# Shaping an antibody against toxin RelE3

A phenylalanine sits on a helix of the bacterial toxin RelE3, amid tyrosines, leucines and polar side chains. This patch and a neighbouring strand make up the site considered here for an antibody Fv.

Target sequence: MKVQYRQAFLKDLKQLKSSTSYQRIYEVVFITLEAINTLEEIPNIKAMRGYTSRYRIRIGDYRIGIEVNGDIIEVMRVLHRREFYRYFP

Starting design: VH: EVQLVQSGAEVKKPGSSVKVSCKASGGTDDFDVTSWVRQAPGQGLEWMGAILPLLGKTNYAQKFQGRVTITADESTSTAYMELSSLRSEDTAVYYCARFNIDRRKGFYWGQGTLVTVSS VL: NFMLTQPHSVSESPGKTVTISCTRSSGKIKSHGVQWYQQRPGSAPTTVIYENSKRQSGVPDRFSGSIDSSSNSASLTISGLKTEDEADYYCQSFGSPLAPLIFGGGTKLTVL

A model of the two together, with the target as the first chain:
């Protein structure tokens, strides 16, 4: 799958550099997502209610928001679960 | 537009080290990756390693593990590549190449730095 | 991990069209992206195409990049060939965003 990164996601990720979940988040968005053939290969992924193309991935206390159109995954946000659902979908 | 300017040519003896610099002009992006690539005389392009300074991540080609160190100084927008235990086969032009990790801004090359290793 | 295979040389007359191929041995070439670089003798490489088909700033529109998913290959097409296009051309692709840059062996373009 081709992976693209929103500037908002890159800014979110910069704020998480000191988090204990940082390395796991990094590995998912920069390695795992490119290697998969289907979304079902990703553990802890769920579709966002009311959306056909938006999903969240759970990593510890963090949530990664993505949009999928055909072969393209756009990584849109990564936020703590307390904040994530205010900004994503 | 991003421009990459490298340090000047060097002549080195076997067993010594060389450190090549690569300064970007046109500002810093926190998610720029700098790769180091070399080209021996008459040969193709060979990747040596890369750094993403924001994340503190380096990745080295297995061939150069233990001999190469890639670093960056974000305050000066400068990346460095140091190659130790030089041999005659390390004679090459050393290039830096830079791209944003989101791949939206194109790919840029430095002018190259000739390193000659001779006894 | 993977190899990129290019023809060693191609030639064509001024004003004609040439296509240089780049075949990826494993993993989908379209998904990982392909860059094309031009290198004139004694000079650094310069970017012609990035991300399969996007022209680098300042590159004429007679240069184009394309993907053939069925053969897992990329192509650089140069129309309206000029003598100044005589150079070595390299394709390059990724395994992942921070993984090694893998280069093809290069193609020498001669403009007769």
């Amino acid at each position: 799958m081709k992976v693209q990164y929103r500037q908002a996601f890159l800014k979110d990720l910069k704020q998480l550099k000191s988090s204990t979940s940082y390395q796991r988040i990094y590995e998912v968005v920069f390695i795992t997502l490119e290697a998969i053939n289907t979304l079902e290969e990703i553990p802890n992924i769920k579709a966002m209610r009311g959306y056909t193309s938006r999903y969240r991935i759970r990593i510890g206390d963090y949530r990664i928001g993505i949009e999928v159109n055909g072969d393209i995954i756009e990584v849109m946000r990564v936020l703590h679960r307390r904040e994530f659902y205010r900004y994503f979908p | 537009e991003v421009q990459l300017v490298q340090s000047g040519a060097e002549v080195k003896k076997p067993g010594s080290s060389v450190k090549v610099s690569c300064k970007a002009s046109g500002g810093t992006d926190d998610f720029d990756v700098t790769s180091w690539v070399r080209q021996a005389p008459g040969q193709g392009l060979e990747w040596m390693g890369a750094i993403l300074p924001l994340l503190g991540k380096t990745n080295y080609a297995q061939k150069f593990q233990g001999r190469v160190t890639i670093t960056a100084d974000e305050s000066t927008s400068t990346a460095y590549m140091e190659l130790s235990s030089l041999r005659s086969e390390d004679t090459a032009v050393y290039y830096c190449a830079r791209f944003n990790i989101d791949r939206r801004k194109g790919f840029y090359w430095g002018q190259g730095t000739l390193v000659t290793v001779s006894s | 991990n993977f190899m990129l295979t290019q023809p060693h040389s191609v030639s064509e007359s001024p004003g004609k069209t040439v296509t240089i191929s780049c075949t990826r041995s494993s993993g989908k070439i379209k998904s990982h992206g392909v860059q094309w670089y031009q290198q004139r003798p004694g000079s650094a490489p310069t970017t012609v195409i990035y991300e399969n088909s996007k022209r680098q700033s300042g590159v004429p529109d007679r240069f184009s990049g394309s993907i053939d998913s069925s053969s897992n290959s990329a192509s650089l097409t140069i129309s309206g060939l000029k003598t100044e296009d005589e150079a070595d051309y390299y394709c390059q692709s990724f395994g992942s965003p921070l993984a090694p840059l893998i280069f093809g062996g290069g193609t020498k373009l001669t403009v007769l």

Every structure and outcome below is a computed prediction, untested by experiment. Binder residues carry H: for the heavy chain or L: for the light chain, and target residues have no prefix. Numbering runs sequentially along each chain rather than following an antibody scheme. Each variant is compared with the working design, meaning the best so far.

## H:L55Y, H:D102H and L:S96L

What do H:L55Y, H:D102H and L:S96L together do to predicted affinity? They lower it.

The substitutions put rings into CDR-H2 and CDR-H3 and replace a small polar side chain in CDR-L3 with a hydrophobic one. Neither the starting design nor this variant can be placed reliably on the target, so contacts cannot explain the decline.

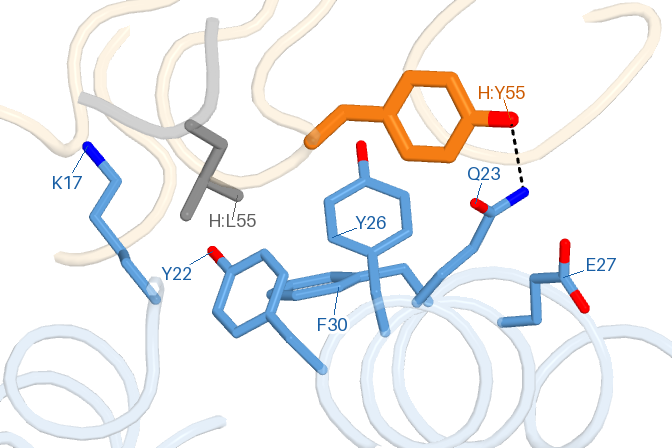
H:L55Y near Y22, Y26 and F30, with the old side chain in gray, the new one in orange and target residues in blue. These views use one predicted model apiece and draw its polar contacts as dashes; the description keeps to bonds found in a majority of the models.

## H:L54I and H:L55W

Is binding expected to get better or worse with H:L54I and H:L55W? Worse, most likely.

Adjacent CDR-H2 leucines become a beta-branched isoleucine and a bulky tryptophan. The binding geometry remains uncertain, and neither substitution can be blamed separately.

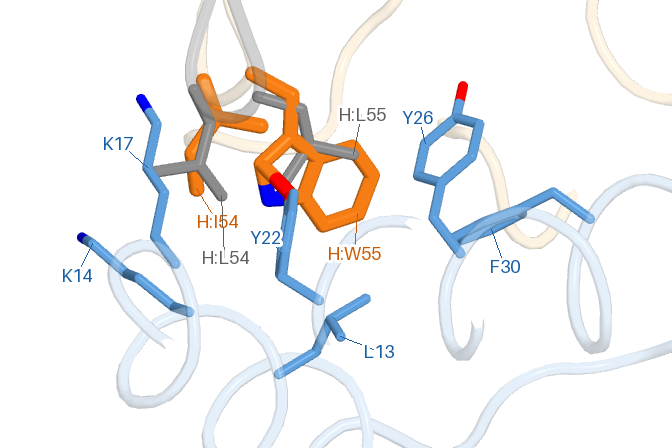
H:L54I and H:L55W, shown with L13, K14, Y26 and F30.

## H:R103Y

What is the verdict on H:R103Y? Detrimental, according to the prediction.

Tyrosine removes a positive charge from CDR-H3 and offers an aromatic face instead. No dependable binding mode emerges, so the reason stays open.

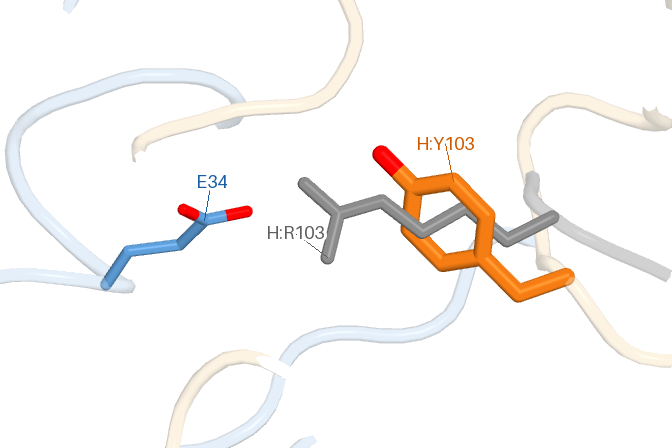
H:R103Y, shown with the target's E34.

## H:F31L

True or false: H:F31L boosts predicted affinity? False; it goes down.

Leucine keeps this CDR-H1 position hydrophobic but gives up the flat ring. With the placement unresolved before and after, the loss cannot be traced to a contact.

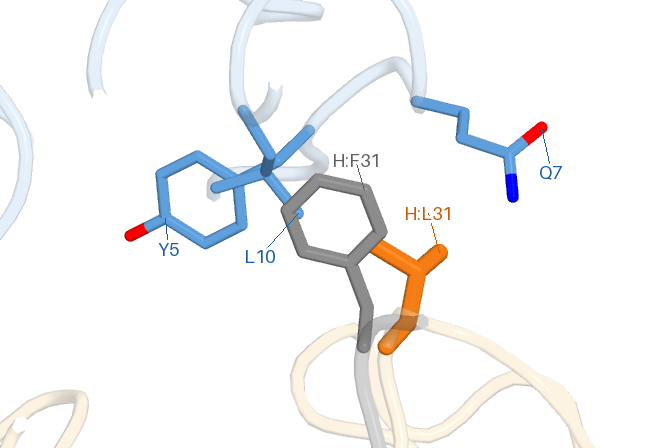
H:F31L near Y5, Q7 and L10, with the old binder laid onto the new pose.

## H:R104Q, L:G95P and L:S96Y

How do H:R104Q, L:G95P and L:S96Y affect modelled affinity? They reduce it.

CDR-H3 loses a charge, while CDR-L3 trades flexible glycine for rigid proline and gains a ring. The complex is again too uncertain to interpret, and the starting sequence remains the working design.

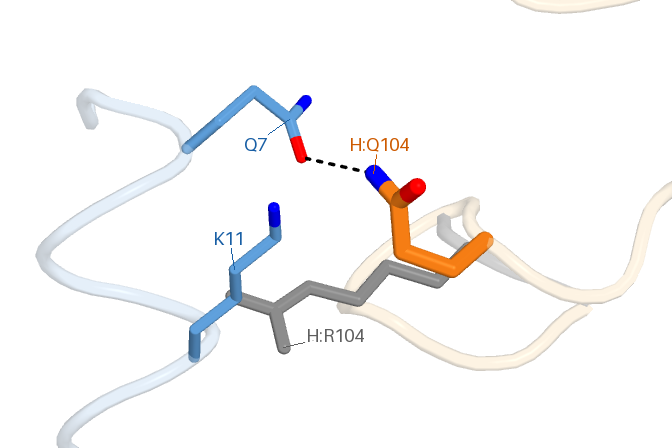
H:R104Q near Q7 and K11, with the old binder superimposed on the new pose.

## H:P53V and H:L54I

Does predicted binding get worse or better with H:P53V and H:L54I? Better, most likely.

The binder now takes up a credible position. In CDR-H2, H:I54 rests against the helical residues L10 and K14 and makes a backbone hydrogen bond to K17, while H:V53 has no lasting contact with the target. Removing proline may let the loop settle, although neither substitution is tested alone. Both enter the working design.

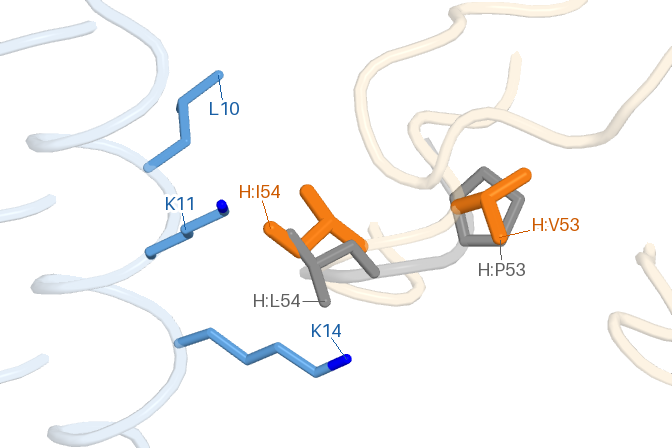
H:P53V and H:L54I with L10, K11 and K14, the old binder overlaid on the new pose.

## H:R104Q

And the verdict on H:R104Q alone? Strongly detrimental to predicted binding.

H:R104 in CDR-H3 forms a salt bridge with the target's E74, despite lying near the similarly charged R6. With neutral glutamine, the binder no longer has a well-defined placement. Arginine's charge or reach appears to be worth more than any repulsion it brings.

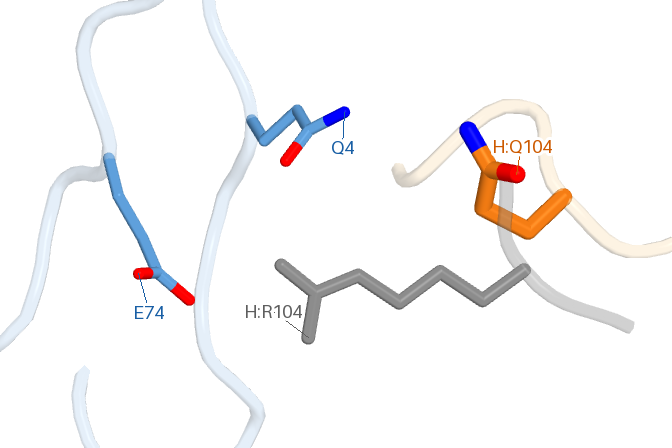
H:R104Q, shown with the target's Q4 and E74.

## H:D102V

True or false: H:D102V raises computed affinity? True, it goes up.

The CDR-H3 aspartate only grazes Q4 and Y5, whereas valine sits against Q7. H:R104 also gains contact with Q4, though it comes near the positive K2. Valine plausibly covers this uncharged spot without the cost of stripping water from a carboxylate. The substitution is kept.

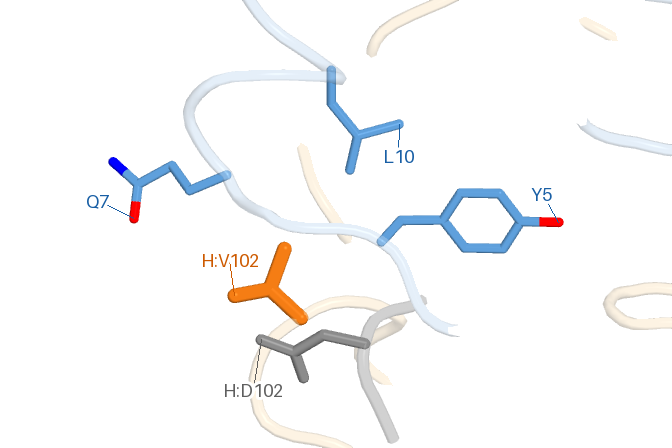
H:D102V, shown with Y5, Q7 and L10.

## H:I101V

What does H:I101V do to predicted affinity? It lowers it.

H:I101 in CDR-H3 leans on Y5 of the target's strand. Valine, one carbon smaller, merely brushes Y5 and L10, suggesting that isoleucine's extra reach is needed to meet the tyrosine closely.

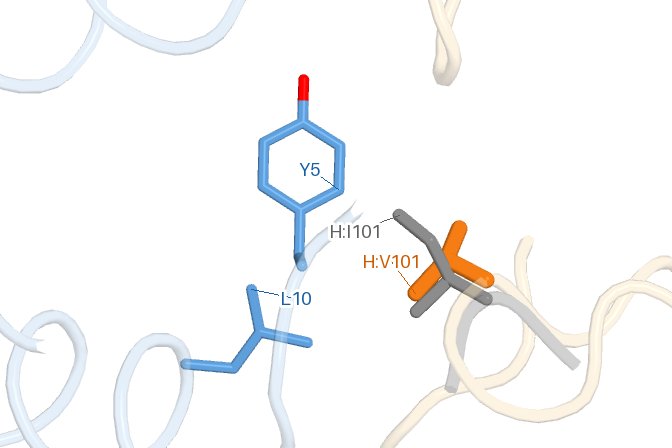
H:I101V beside Y5 and L10.

## H:F31H

Should we expect better or worse binding from H:F31H? Much worse, most likely.

The CDR-H1 phenylalanine lies against Q7 and L10, but histidine finds no stable partner. Elsewhere, H:I54 loses K14, L:H32 loses E34, and H:R104 is no longer close to K2. A smaller, more polar ring probably suits L10 poorly, with effects that spread across the interface.

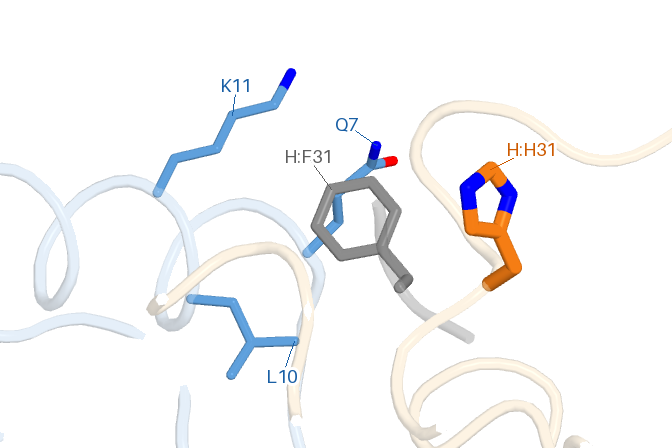
H:F31H, shown with Q7, L10 and K11.

## H:L52Y

How does H:L52Y fare? It is predicted to be highly detrimental.

This CDR-H2 leucine only skims F30. Tyrosine reaches I31 instead, and the binder shifts: H:F31 leaves Q7 and L10 for L13 and Y26, and H:I54 loses L10. A new salt bridge between H:D30 and K17 does not compensate. The larger side chain seems to fit only by displacing its neighbours from useful contacts.

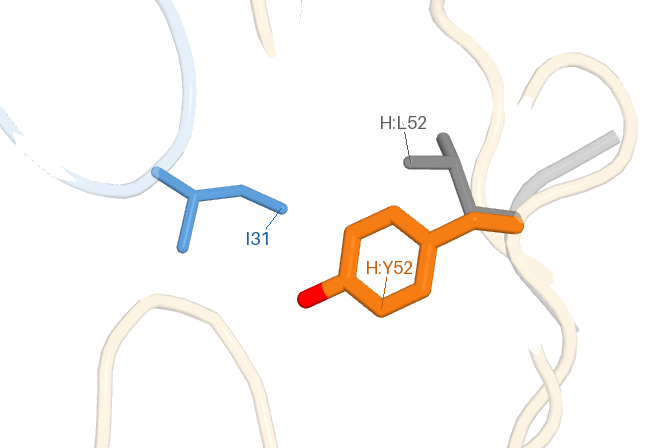
H:L52Y near I31, with the old binder laid onto the new pose.

## L:K28N and L:P97A

True or false: L:K28N with L:P97A boosts modelled affinity? False; it stays about level.

Neither lysine nor asparagine at the CDR-L1 position holds a target contact. In CDR-L3, proline rests on Y5 and E34, while alanine keeps Y5 and meets E34 through a backbone hydrogen bond. Replacing proline frees a backbone NH, so the new bond may offset the lost packing. Neither substitution is retained.

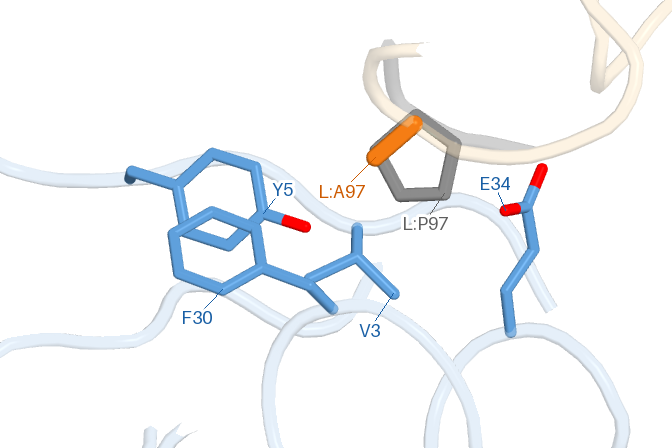
L:P97A, shown with V3, Y5, F30 and E34.

## L:P97I

What does L:P97I do to expected affinity? Nothing meaningful; it holds steady.

Isoleucine contacts Y5 and F30 and, like alanine, makes a backbone hydrogen bond to E34. However, the packing against E34 from both proline and L:H32 disappears. Gains and losses may cancel, and the working design is unchanged.

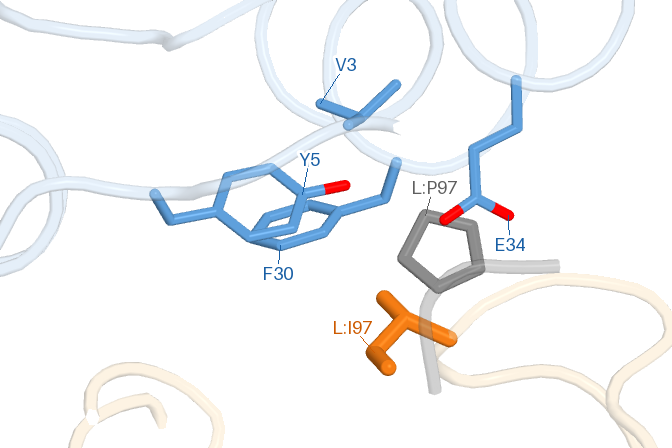
L:P97I among V3, Y5, F30 and E34.

## L:L98F

Is computed binding worse or better with L:L98F? Better, most likely.

Both side chains at this CDR-L3 position lie against F30. Phenylalanine presumably offers a broader surface and a favorable ring-to-ring interaction, and the variant comes out ahead even though L:H32 stops packing against E34. L:L98F joins the working design.

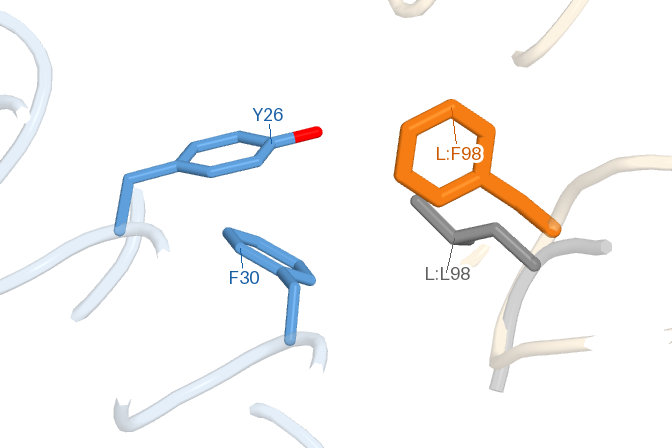
L:L98F beside Y26 and F30.

## H:I101V revisited

What is the verdict on H:I101V in this new background? Severely detrimental, by prediction.

Once more, close contact with Y5 dwindles to a glancing touch on Y5 and L10. The repeat supports the need for reach here, though the contacts do not explain why the penalty is now larger.

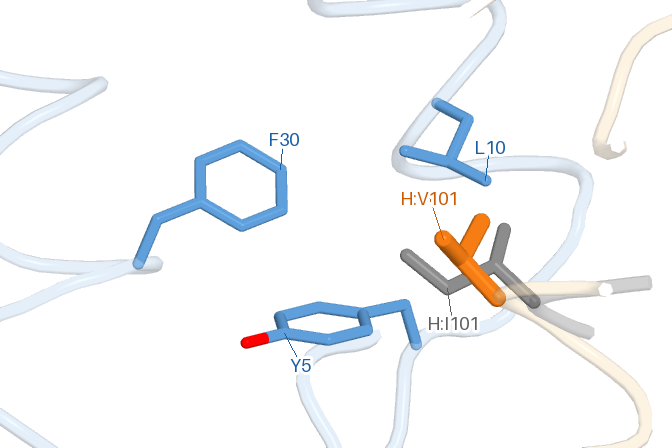
H:I101V, shown with Y5, L10 and F30.

## H:K57R, H:K105D and L:P97I

True or false: combining H:K57R, H:K105D and L:P97I increases predicted affinity? True, it rises.

In CDR-H2, arginine preserves lysine's contact with Y26 and adds a hydrogen bond to Q23. The CDR-H3 charge reversal, H:K105D, involves no persistent target contact before or after. L:I97 keeps the partners that proline has in the working design, Y5, F30 and E34, adding V3 and a backbone hydrogen bond to E34. In addition, H:L52 settles against F30 and L:S96 hydrogen-bonds to E34.

L:P97I alone is neutral in the earlier background, and the gain here can be credited only to the combination. All three substitutions are carried forward.

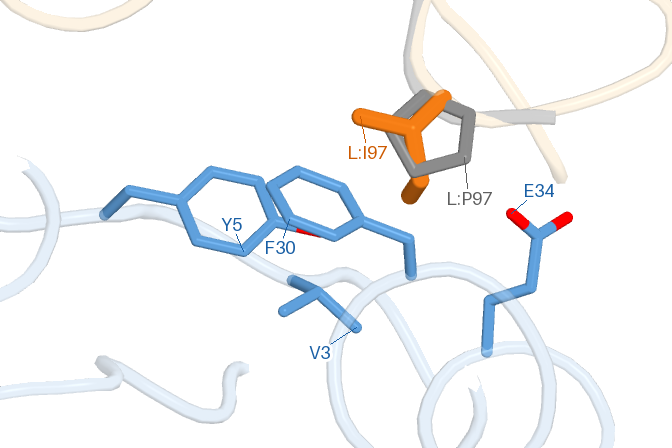
L:P97I, shown with V3, Y5, F30 and E34.

## H:R57M

What happens to modelled affinity with H:R57M? It falls.

Methionine still lies along Y26 but lacks the guanidinium group, and the hydrogen bond to Q23 disappears. H:L52 also loses F30, and H:L55 loses Y26. Arginine's polar tip may therefore help hold CDR-H2 against this helix.

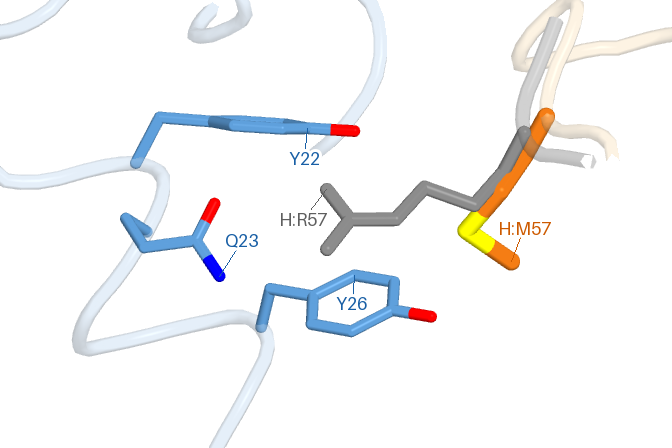
H:R57M near Y22, Q23 and Y26.

## H:L52F

Does H:L52F make predicted binding better or worse? Worse, most likely.

Phenylalanine keeps F30 and adds L10, and H:R57 gains a hydrogen bond to Y26, so the contacts alone do not account for the decline. Since tyrosine also does poorly here, an aromatic ring may be too bulky or rigid for this space. Leucine stays.

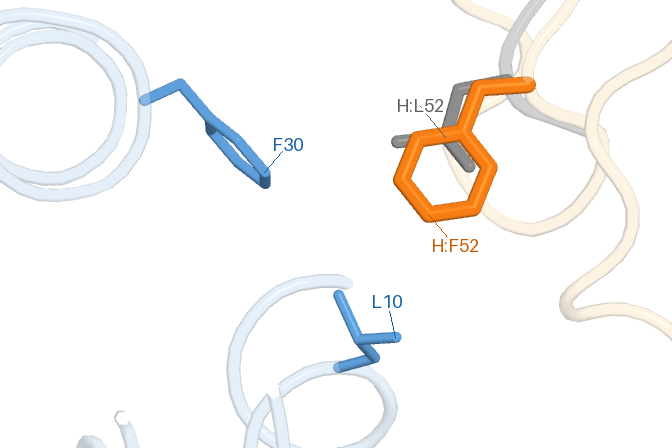
H:L52F beside L10 and F30.

## The resulting design

The best design overall carries H:P53V, H:L54I, H:K57R, H:D102V, H:K105D, L:P97I and L:L98F. It is predicted to be far better than the start, with a confidently modelled interface.

Final design: VH: EVQLVQSGAEVKKPGSSVKVSCKASGGTDDFDVTSWVRQAPGQGLEWMGAILVILGRTNYAQKFQGRVTITADESTSTAYMELSSLRSEDTAVYYCARFNIVRRDGFYWGQGTLVTVSS VL: NFMLTQPHSVSESPGKTVTISCTRSSGKIKSHGVQWYQQRPGSAPTTVIYENSKRQSGVPDRFSGSIDSSSNSASLTISGLKTEDEADYYCQSFGSIFAPLIFGGGTKLTVL

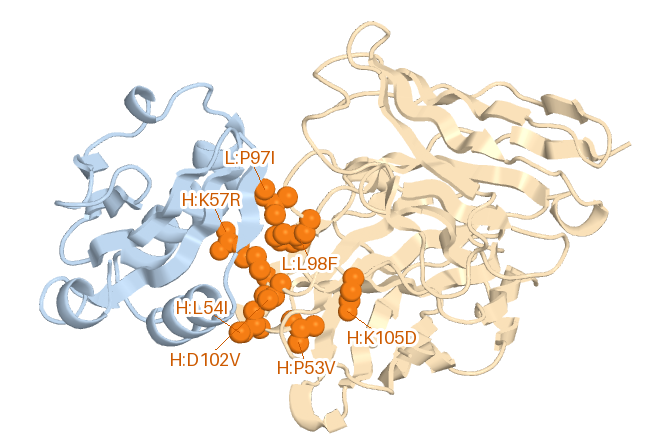
The whole final complex, with the target in pale blue, the binder in pale orange and side chains that differ from the start as orange spheres.

## What RelE3 wants from a binder

The predictions favor close hydrophobic cover for F30, supplied by aromatic L:F98 and aliphatic H:L52, H:L55 and L:I97. Along the helix from Q7 to K14, they favor phenylalanine at H:F31 and branched nonpolar side chains at H:I54 and H:V102, with H:L55 spanning from L13 and K14 to Y26. On the strand, Y5 is better served by the full length of H:I101 than by valine.

Polar contacts complete the modelled interface. H:R57 hydrogen-bonds to Q23, the framework residue H:E74 pairs with K14, and H:L55 makes a backbone hydrogen bond to K17. E34 forms hydrogen bonds with L:H32 and L:S96, plus a backbone one with L:I97. Arginine is also favored over glutamine at H:R104, although in the final complex it rests against Q4 without its earlier salt bridge.

The predictions argue against aromatic rings in place of H:L52, leucine or histidine in place of H:F31, a shorter side chain at H:I101, and the neutral replacements tried for H:R57 and H:R104. They favor side chains that fit the available space and preserve neighbouring contacts, since extra contacts alone do not ensure a better design.